Ranking nanobody variants against a DUF2267 protein

The target is a DUF2267 domain-containing protein from Alphaproteobacteria. The site considered here is a mostly helical surface with both hydrophobic and polar side chains.

Target sequence: MTVPMDYLYASRDFRRFLGSVKERAMLATNNQSYAVTRAVLHVFRSHLALRDVLVFAEILPPLLRVTFLEGLGAEHKPIAFPDRQTLLEEVKAVREPHNIAPDSAIDDVAEILRAEIGEATLRRVLGRMPQDAQAYWLAS

Starting nanobody sequence: QLQLVESGGGLVQAGGSMRLSCAASGSLPLPLWGWHRQAPGKQRELVAAIVTTVTLYDDSVKGRFTISRDNTKNTVYLQMNSLKVEDTAVYYCAREEVVNAGETYWGQGTQVTVSS

Structure prediction before any mutation:
């Protein structure tokens, strides 16, 4: 019972997640899938108070969690959620190598995330947050 | 291609301290680092790992070893305190490719010998 086994599962699970996003979003590479996933997560994060960032991070699988929290610092200053079109423009504007987010990017990543962590878990955690945070991940 | 160069290591008395360094000559999308060790006649085992700010330690080194990284130098460190004879091993740094179904990149290893 060693740390290496947990390490292997985390990497495999992360690559499976990225593969599913790649397929759904019709991306060509895992690098593109990673960049789009990171952009969607970071745009969401930029509109959450720090407490809600930490609460949301706890339900993510390990490597999605570290991706979500990457670059978070003391200068974190959330701004209110804008409309969906503006959120998509923010995702497309994230300066990340290989970020070629399609118009469906938020919906595509959200679909795979709901499958990965479960809609019930996601609803429970997001229920403590503004309605716009719920709308980001939960389809009507 | 990614190359890893370890430095540090050598002979130290029990109770002493030592710092290992590992520098990478390339980049990967998600920098997941590990320090492993292999004692004579044993299998290589993970000692410590770091990704961004999240760290993980084997129970045998928890509280004595600290893994850290310097993003600007693409370098990972292992600070080893309160060393014991059973810490004697060849220490390897590793970097895993996690975004693409790739391989783990290994350094050449550096010997750490703890004398009583």
């Amino acid at each position: 019972m060693t740390v290496p086994m947990d390490y292997l599962y985390a990497s495999r699970d992360f690559r499976r997640f990225l593969g599913s996003v790649k397929e759904r979003a019709m991306l060509a590479t895992n690098n593109q899938s990673y960049a789009v996933t990171r952009a969607v997560l970071h745009v969401f994060r930029s509109h959450l108070a720090l407490r809600d960032v930490l609460v949301f991070a706890e339900i993510l699988p390990p490597l999605l969690r570290v991706t979500f929290l990457e670059g978070l610092g003391a200068e974190h200053k959330p701004i209110a959620f804008p409309d969906r079109q503006t959120l998509l423009e923010e995702v497309k504007a994230v300066r990340e190598p290989h970020n070629i987010a399609p118009d469906s990017a938020i919906d595509d990543v959200a679909e795979i995330l709901r499958a990965e962590i479960g809609e019930a878990t996601l609803r429970r955690v997001l229920g403590r947050m503004p309605q716009d945070a719920q709308a980001y991940w939960l389809a009507s | 291609q990614l190359q890893l160069v370890e430095s540090g290591g050598g002979l130290v008395q029990a109770g002493g301290s030592m710092r290992l360094s590992c520098a990478a000559s390339g980049s990967l999308p998600l920098p997941l680092w590990g320090w492993h060790r292999q004692a004579p006649g044993k299998q290589r085992e993970l000692v410590a790992a770091i990704v961004t700010t999240v760290t993980l330690y084997d129970d045998s080194v928890k509280g004595r070893f600290t893994i850290s990284r310097d993003n600007t130098k693409n370098t990972v460190y292992l600070q080893m305190n309160s060393l014991k004879v059973e810490d004697t091993a060849v220490y390897y740094c590793a970097r895993e490719e996690v975004v693409n179904a790739g391989e783990t990149y290994w350094g050449q290893g550096t010997q750490v010998t703890v004398s009583s």

Nothing here is measured in a lab: a model predicts the structures, and its scoring of them decides each outcome. Each candidate is compared with the reference, the best design so far. Numbering runs sequentially along each chain, with no antibody scheme.

What does L30W do in the binder's CDR1? The model cannot reliably place the starting nanobody on the target, so the partners of L30 are unknown.

Prediction: The candidate ranks lower, and the start remains the reference. Placement is still uncertain with tryptophan, leaving no contacts to explain the result.

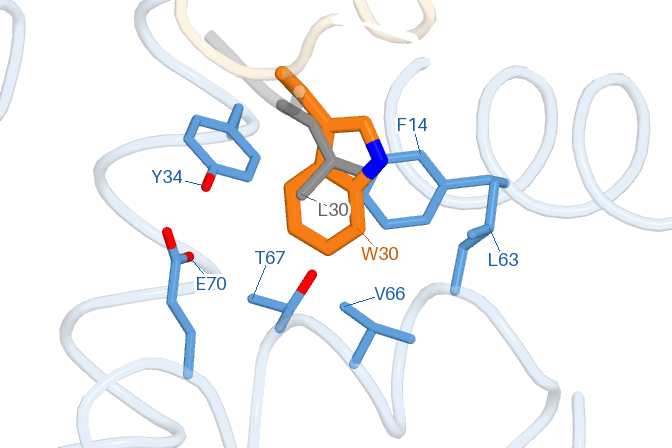
L30W near target F14, Y34 and L63, with the old side chain gray, the new one orange and target residues blue. Only one of the repeated predictions is pictured each time, with dashes for its possible hydrogen bonds; the text follows the consensus of the predictions, so the two can differ.

How does A101T in CDR3 fare? The contacts of A101 are likewise unknown.

Prediction: Predicted binding is stronger, and A101T is carried forward. The nanobody now has a credible position, with T101 just brushing target R15. So light a contact explains little, although threonine's branched side chain may help shape the loop.

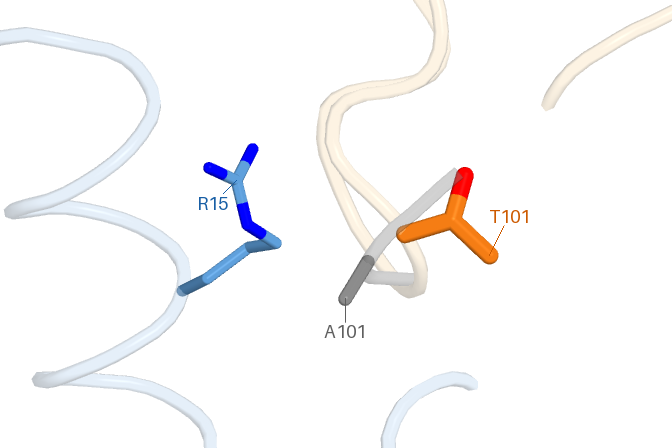
A101T beside target R15.

What happens with L56F in CDR2? L56 rests against target V3, P4 and Y7.

Prediction: The ranking is about the same, so leucine stays. Phenylalanine keeps only the contact with target V3, which suggests that the precise packing here matters little.

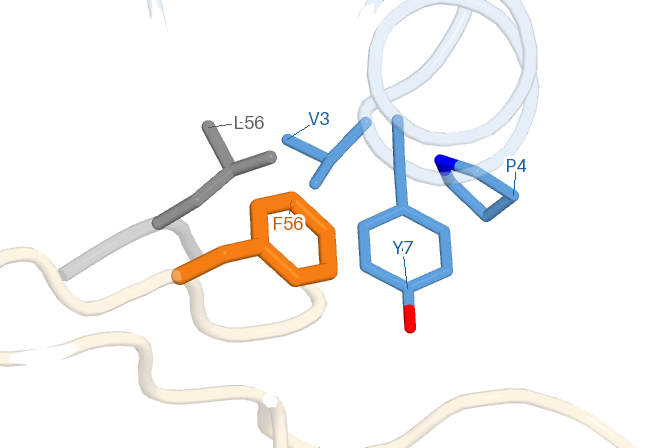
L56F with target V3, P4 and Y7.

Does L32I in CDR1 make a difference? L32 lies against target L63.

Prediction: This candidate is superior by the score and becomes the reference, now A101T/L32I. I32 only grazes target L63, and binder E96 loses its hydrogen bond to target S11, so the contacts do not account for the gain.

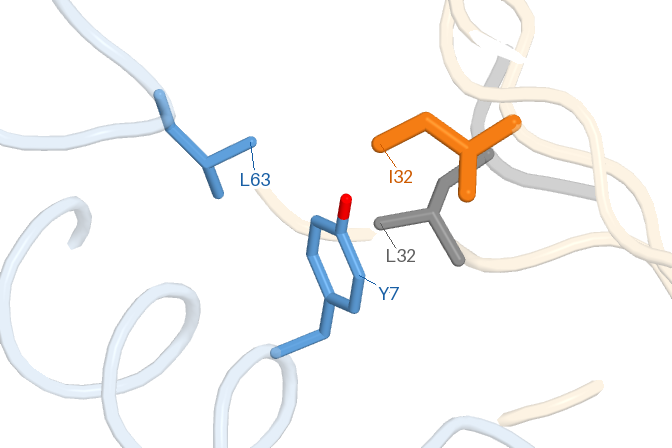
L32I with target Y7 and L63.

What is the effect of V51L in CDR2? V51 sits against target V66.

Prediction: Predicted binding is essentially unchanged, and the reference keeps valine. Leucine holds on to target V66 and also reaches Y7. There appears to be room for a longer hydrophobic side chain, but little reward for it.

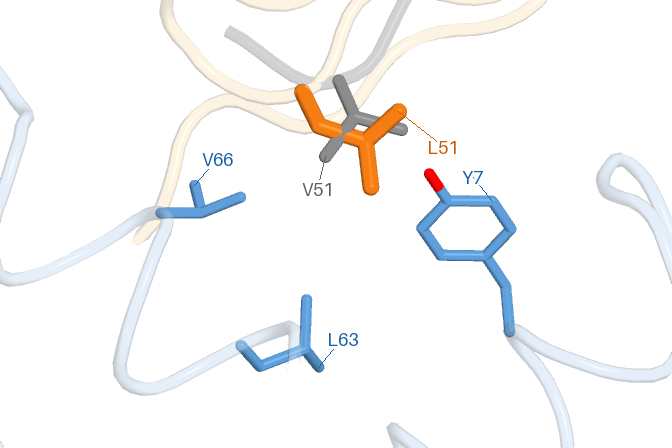
V51L among target Y7, L63 and V66.

What about L56I/T104S? In the current reference, L56 only skims target P4 and Y7, while T104 in CDR3 has no consistent partner on the target.

Prediction: The pair ranks lower and is dropped. I56 lightly touches target Y7, and S104 makes no lasting contact. Hydrogen bonds appear from binder E96 to target S11 and from the binder's V98 backbone to target R15. These contacts leave the decline unexplained, and neither mutation can be singled out.

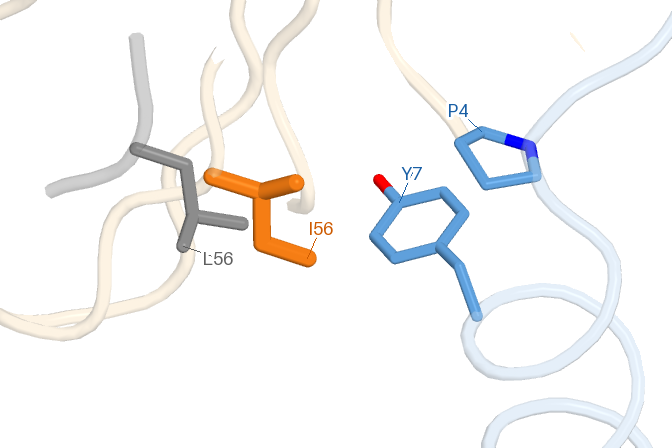
L56I beside target P4 and Y7.

How does V99T in CDR3 compare? V99 nestles against target L18, N30 and Y34, and its backbone forms a hydrogen bond with that same N30.

Prediction: The candidate is expected to be a far weaker binder, so valine stays. The model can no longer settle on how the proteins meet. Threonine is nearly valine's shape but swaps a methyl for a hydroxyl, so the likely cost is putting a polar group where hydrophobic packing is needed.

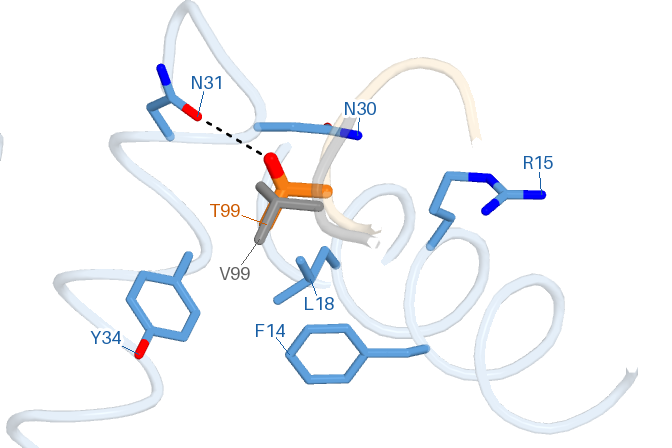
V99T with target L18, N30 and Y34.

What follows from L30F/A94S? L30 now lies against target F14 and Y34, while A94, at the base of CDR3, has no regular contact with the target.

Prediction: The predicted effect is negative, and neither mutation is kept. F30 retains both aromatic partners and extends to target L63 and V66, while S94 stays out of the interface. The ring may fit awkwardly, or serine may disturb the loop's base.

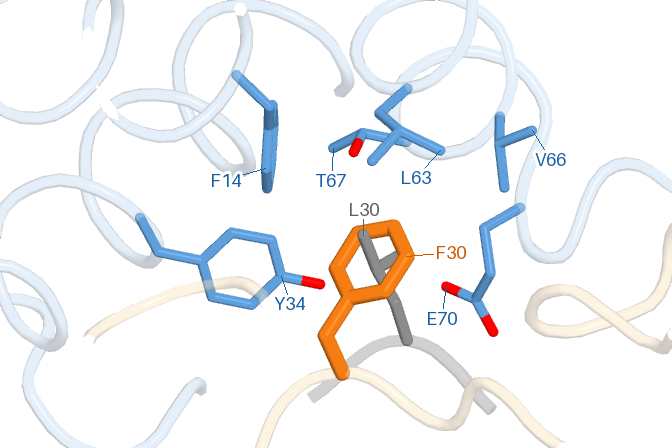
L30F among target F14, Y34, L63 and V66.

Where does P29F in CDR1 rank? P29 leans on the ring of target Y34.

Prediction: It is inferior by the score, and proline remains. F29 contacts target N31, Y34 and H98, and hydrogen bonds again link binder E96 to target S11 and the binder's V98 backbone to target R15. Proline's restraint on the loop may be worth more than the added contacts.

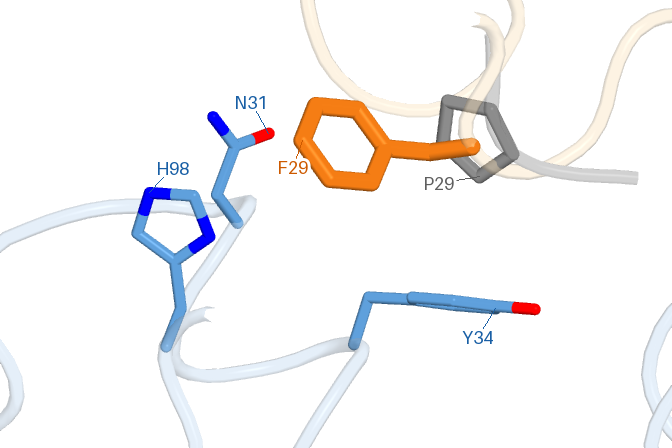
P29F with target N31, Y34 and H98.

What does V51Y do? It puts an aromatic ring where valine meets target V66.

Prediction: The candidate ranks about level, leaving the reference unchanged. Y51 lies against target Y7 and L63 instead, while binder I32 gains packing with target L63 and binder D58 with target M1. Taken with V51L, this suggests a position tolerant of different sizes.

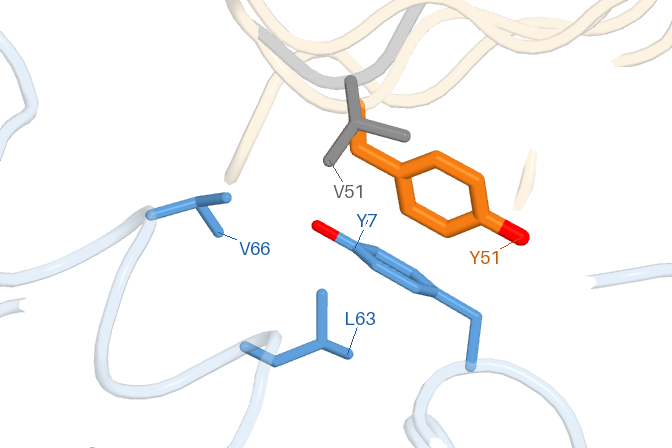
V51Y among target Y7, L63 and V66.

How does E96D/G102A in CDR3 fare? E96 has no persistent target contact in the reference, and G102 lightly touches target S11 and R15.

Prediction: Predicted binding is much weaker, and the pair is set aside. D96 grazes target Y7, and A102 grazes target R15. The backbones of binder V98 and T101 gain hydrogen bonds to that arginine, but V98 loses its packing with target L63. The loop may shift when it loses glycine's flexibility, though the shorter acid could also be responsible.

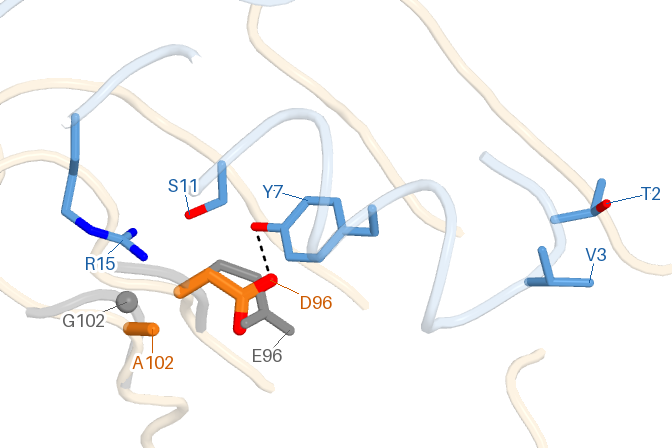
E96D/G102A with target Y7, S11 and R15.

What happens with E96T/V99W? E96 lacks a steady partner, whereas V99 contacts target L18, N30 and Y34.

Prediction: This candidate ranks far lower, and the reference stands. No reliable arrangement of the complex emerges. Tryptophan may be too large for valine's space, which together with V99T would suggest a need for a compact, nonpolar residue. A contribution from E96T cannot be excluded.

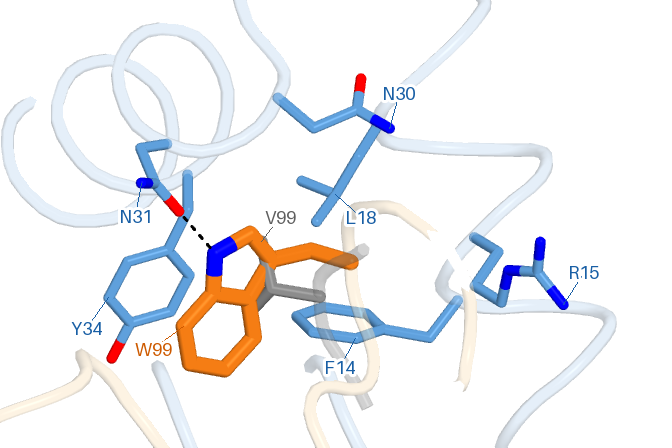
V99W with target L18, N30 and Y34.

What is the effect of E97K/G102L in CDR3? Both original residues brush target R15, and G102 also skims target S11.

Prediction: The predicted effect is strongly negative, so neither is retained. The nanobody's placement becomes uncertain. Lysine could repel the positively charged arginine, and leucine could crowd a turn that needs glycine, but their effects cannot be separated.

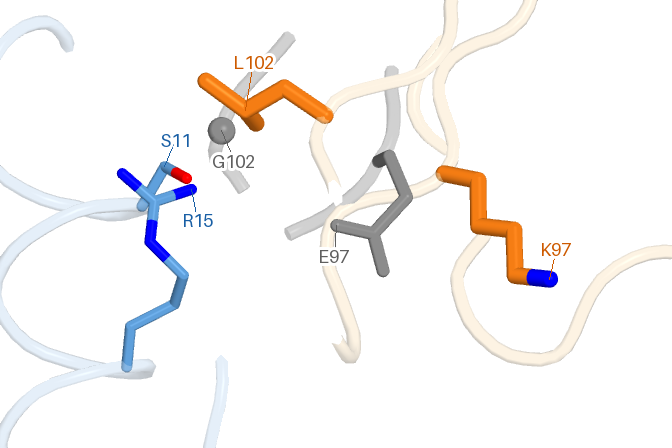
E97K/G102L near target S11 and R15.

How does T52A/E96H compare? T52 in CDR2 rests on target V66, while E96 has no settled contact.

Prediction: The candidate ranks higher, and both mutations join the reference. A52 only brushes target V66 and E70, while H96 fits against target Y7 and S11 and hydrogen bonds to the serine. Binder I32 gains packing with target Y7 and L63, and the binder's V98 backbone bonds to target R15. Histidine plausibly offers a mix of ring packing and hydrogen bonding that glutamate, aspartate and threonine cannot, but T52A may also account for the gain.

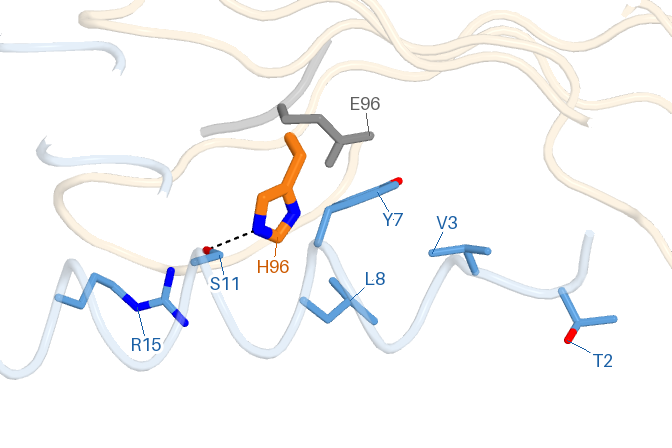
E96H with target Y7, S11 and R15.

What does L30F/V54N do to this reference? L30 contacts target F14 and Y34, and V54 in CDR2 just reaches target V66.

Prediction: It is expected to be a much weaker binder and is not kept. F30 again adds target L63 and V66 to its partners, N54 still grazes target V66, and binder V51 and L56 gain packing with target Y7. Both candidates containing L30F rank lower, which casts suspicion on the ring's bulk, although it is never tested alone.

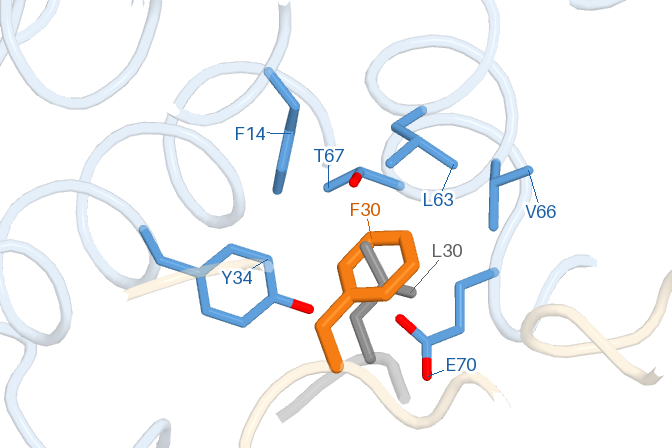
L30F with target F14, Y34, L63 and V66.

The best design overall is L32I/T52A/E96H/A101T. It ranks far higher than the start, and its interface is predicted with confidence.

Its sequence: QLQLVESGGGLVQAGGSMRLSCAASGSLPLPIWGWHRQAPGKQRELVAAIVATVTLYDDSVKGRFTISRDNTKNTVYLQMNSLKVEDTAVYYCARHEVVNTGETYWGQGTQVTVSS

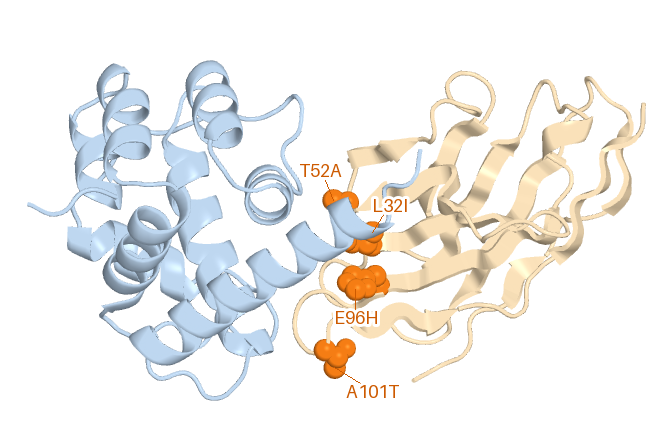
The whole complex, with the target pale blue, the binder pale orange and the side chains of L32I/T52A/E96H/A101T as orange spheres.

The predictions favor a binder that covers this target's helices with modestly sized hydrophobic side chains. In CDR3, V99 fits against target L18, N30 and Y34, and V98 against target F14 and L63. Their backbones hydrogen bond to target N30 and R15 respectively, while binder N100 bonds to target N31. Threonine is preferred to alanine at binder position 101. Histidine at 96, facing target Y7 and S11, is favored when paired with alanine at 52.

In CDR1, the predictions favor proline at 29 against target Y34, leucine at 30 against target F14 and Y34, and isoleucine at 32 against target Y7 and L63. The binder's framework residue L46 also meets target Y7. Binder position 51, beside target L63 and V66, accepts valine, leucine or tyrosine about equally.

The clearest thing to avoid is a polar side chain at binder position 99. Aromatic rings at 29 and 30 also look unfavorable, as do bulk at 99 and replacing G102, though those last warnings rest on paired mutations. Extra contacts alone do not reliably strengthen predicted binding, and the predictions favor keeping the compact residues that already fit.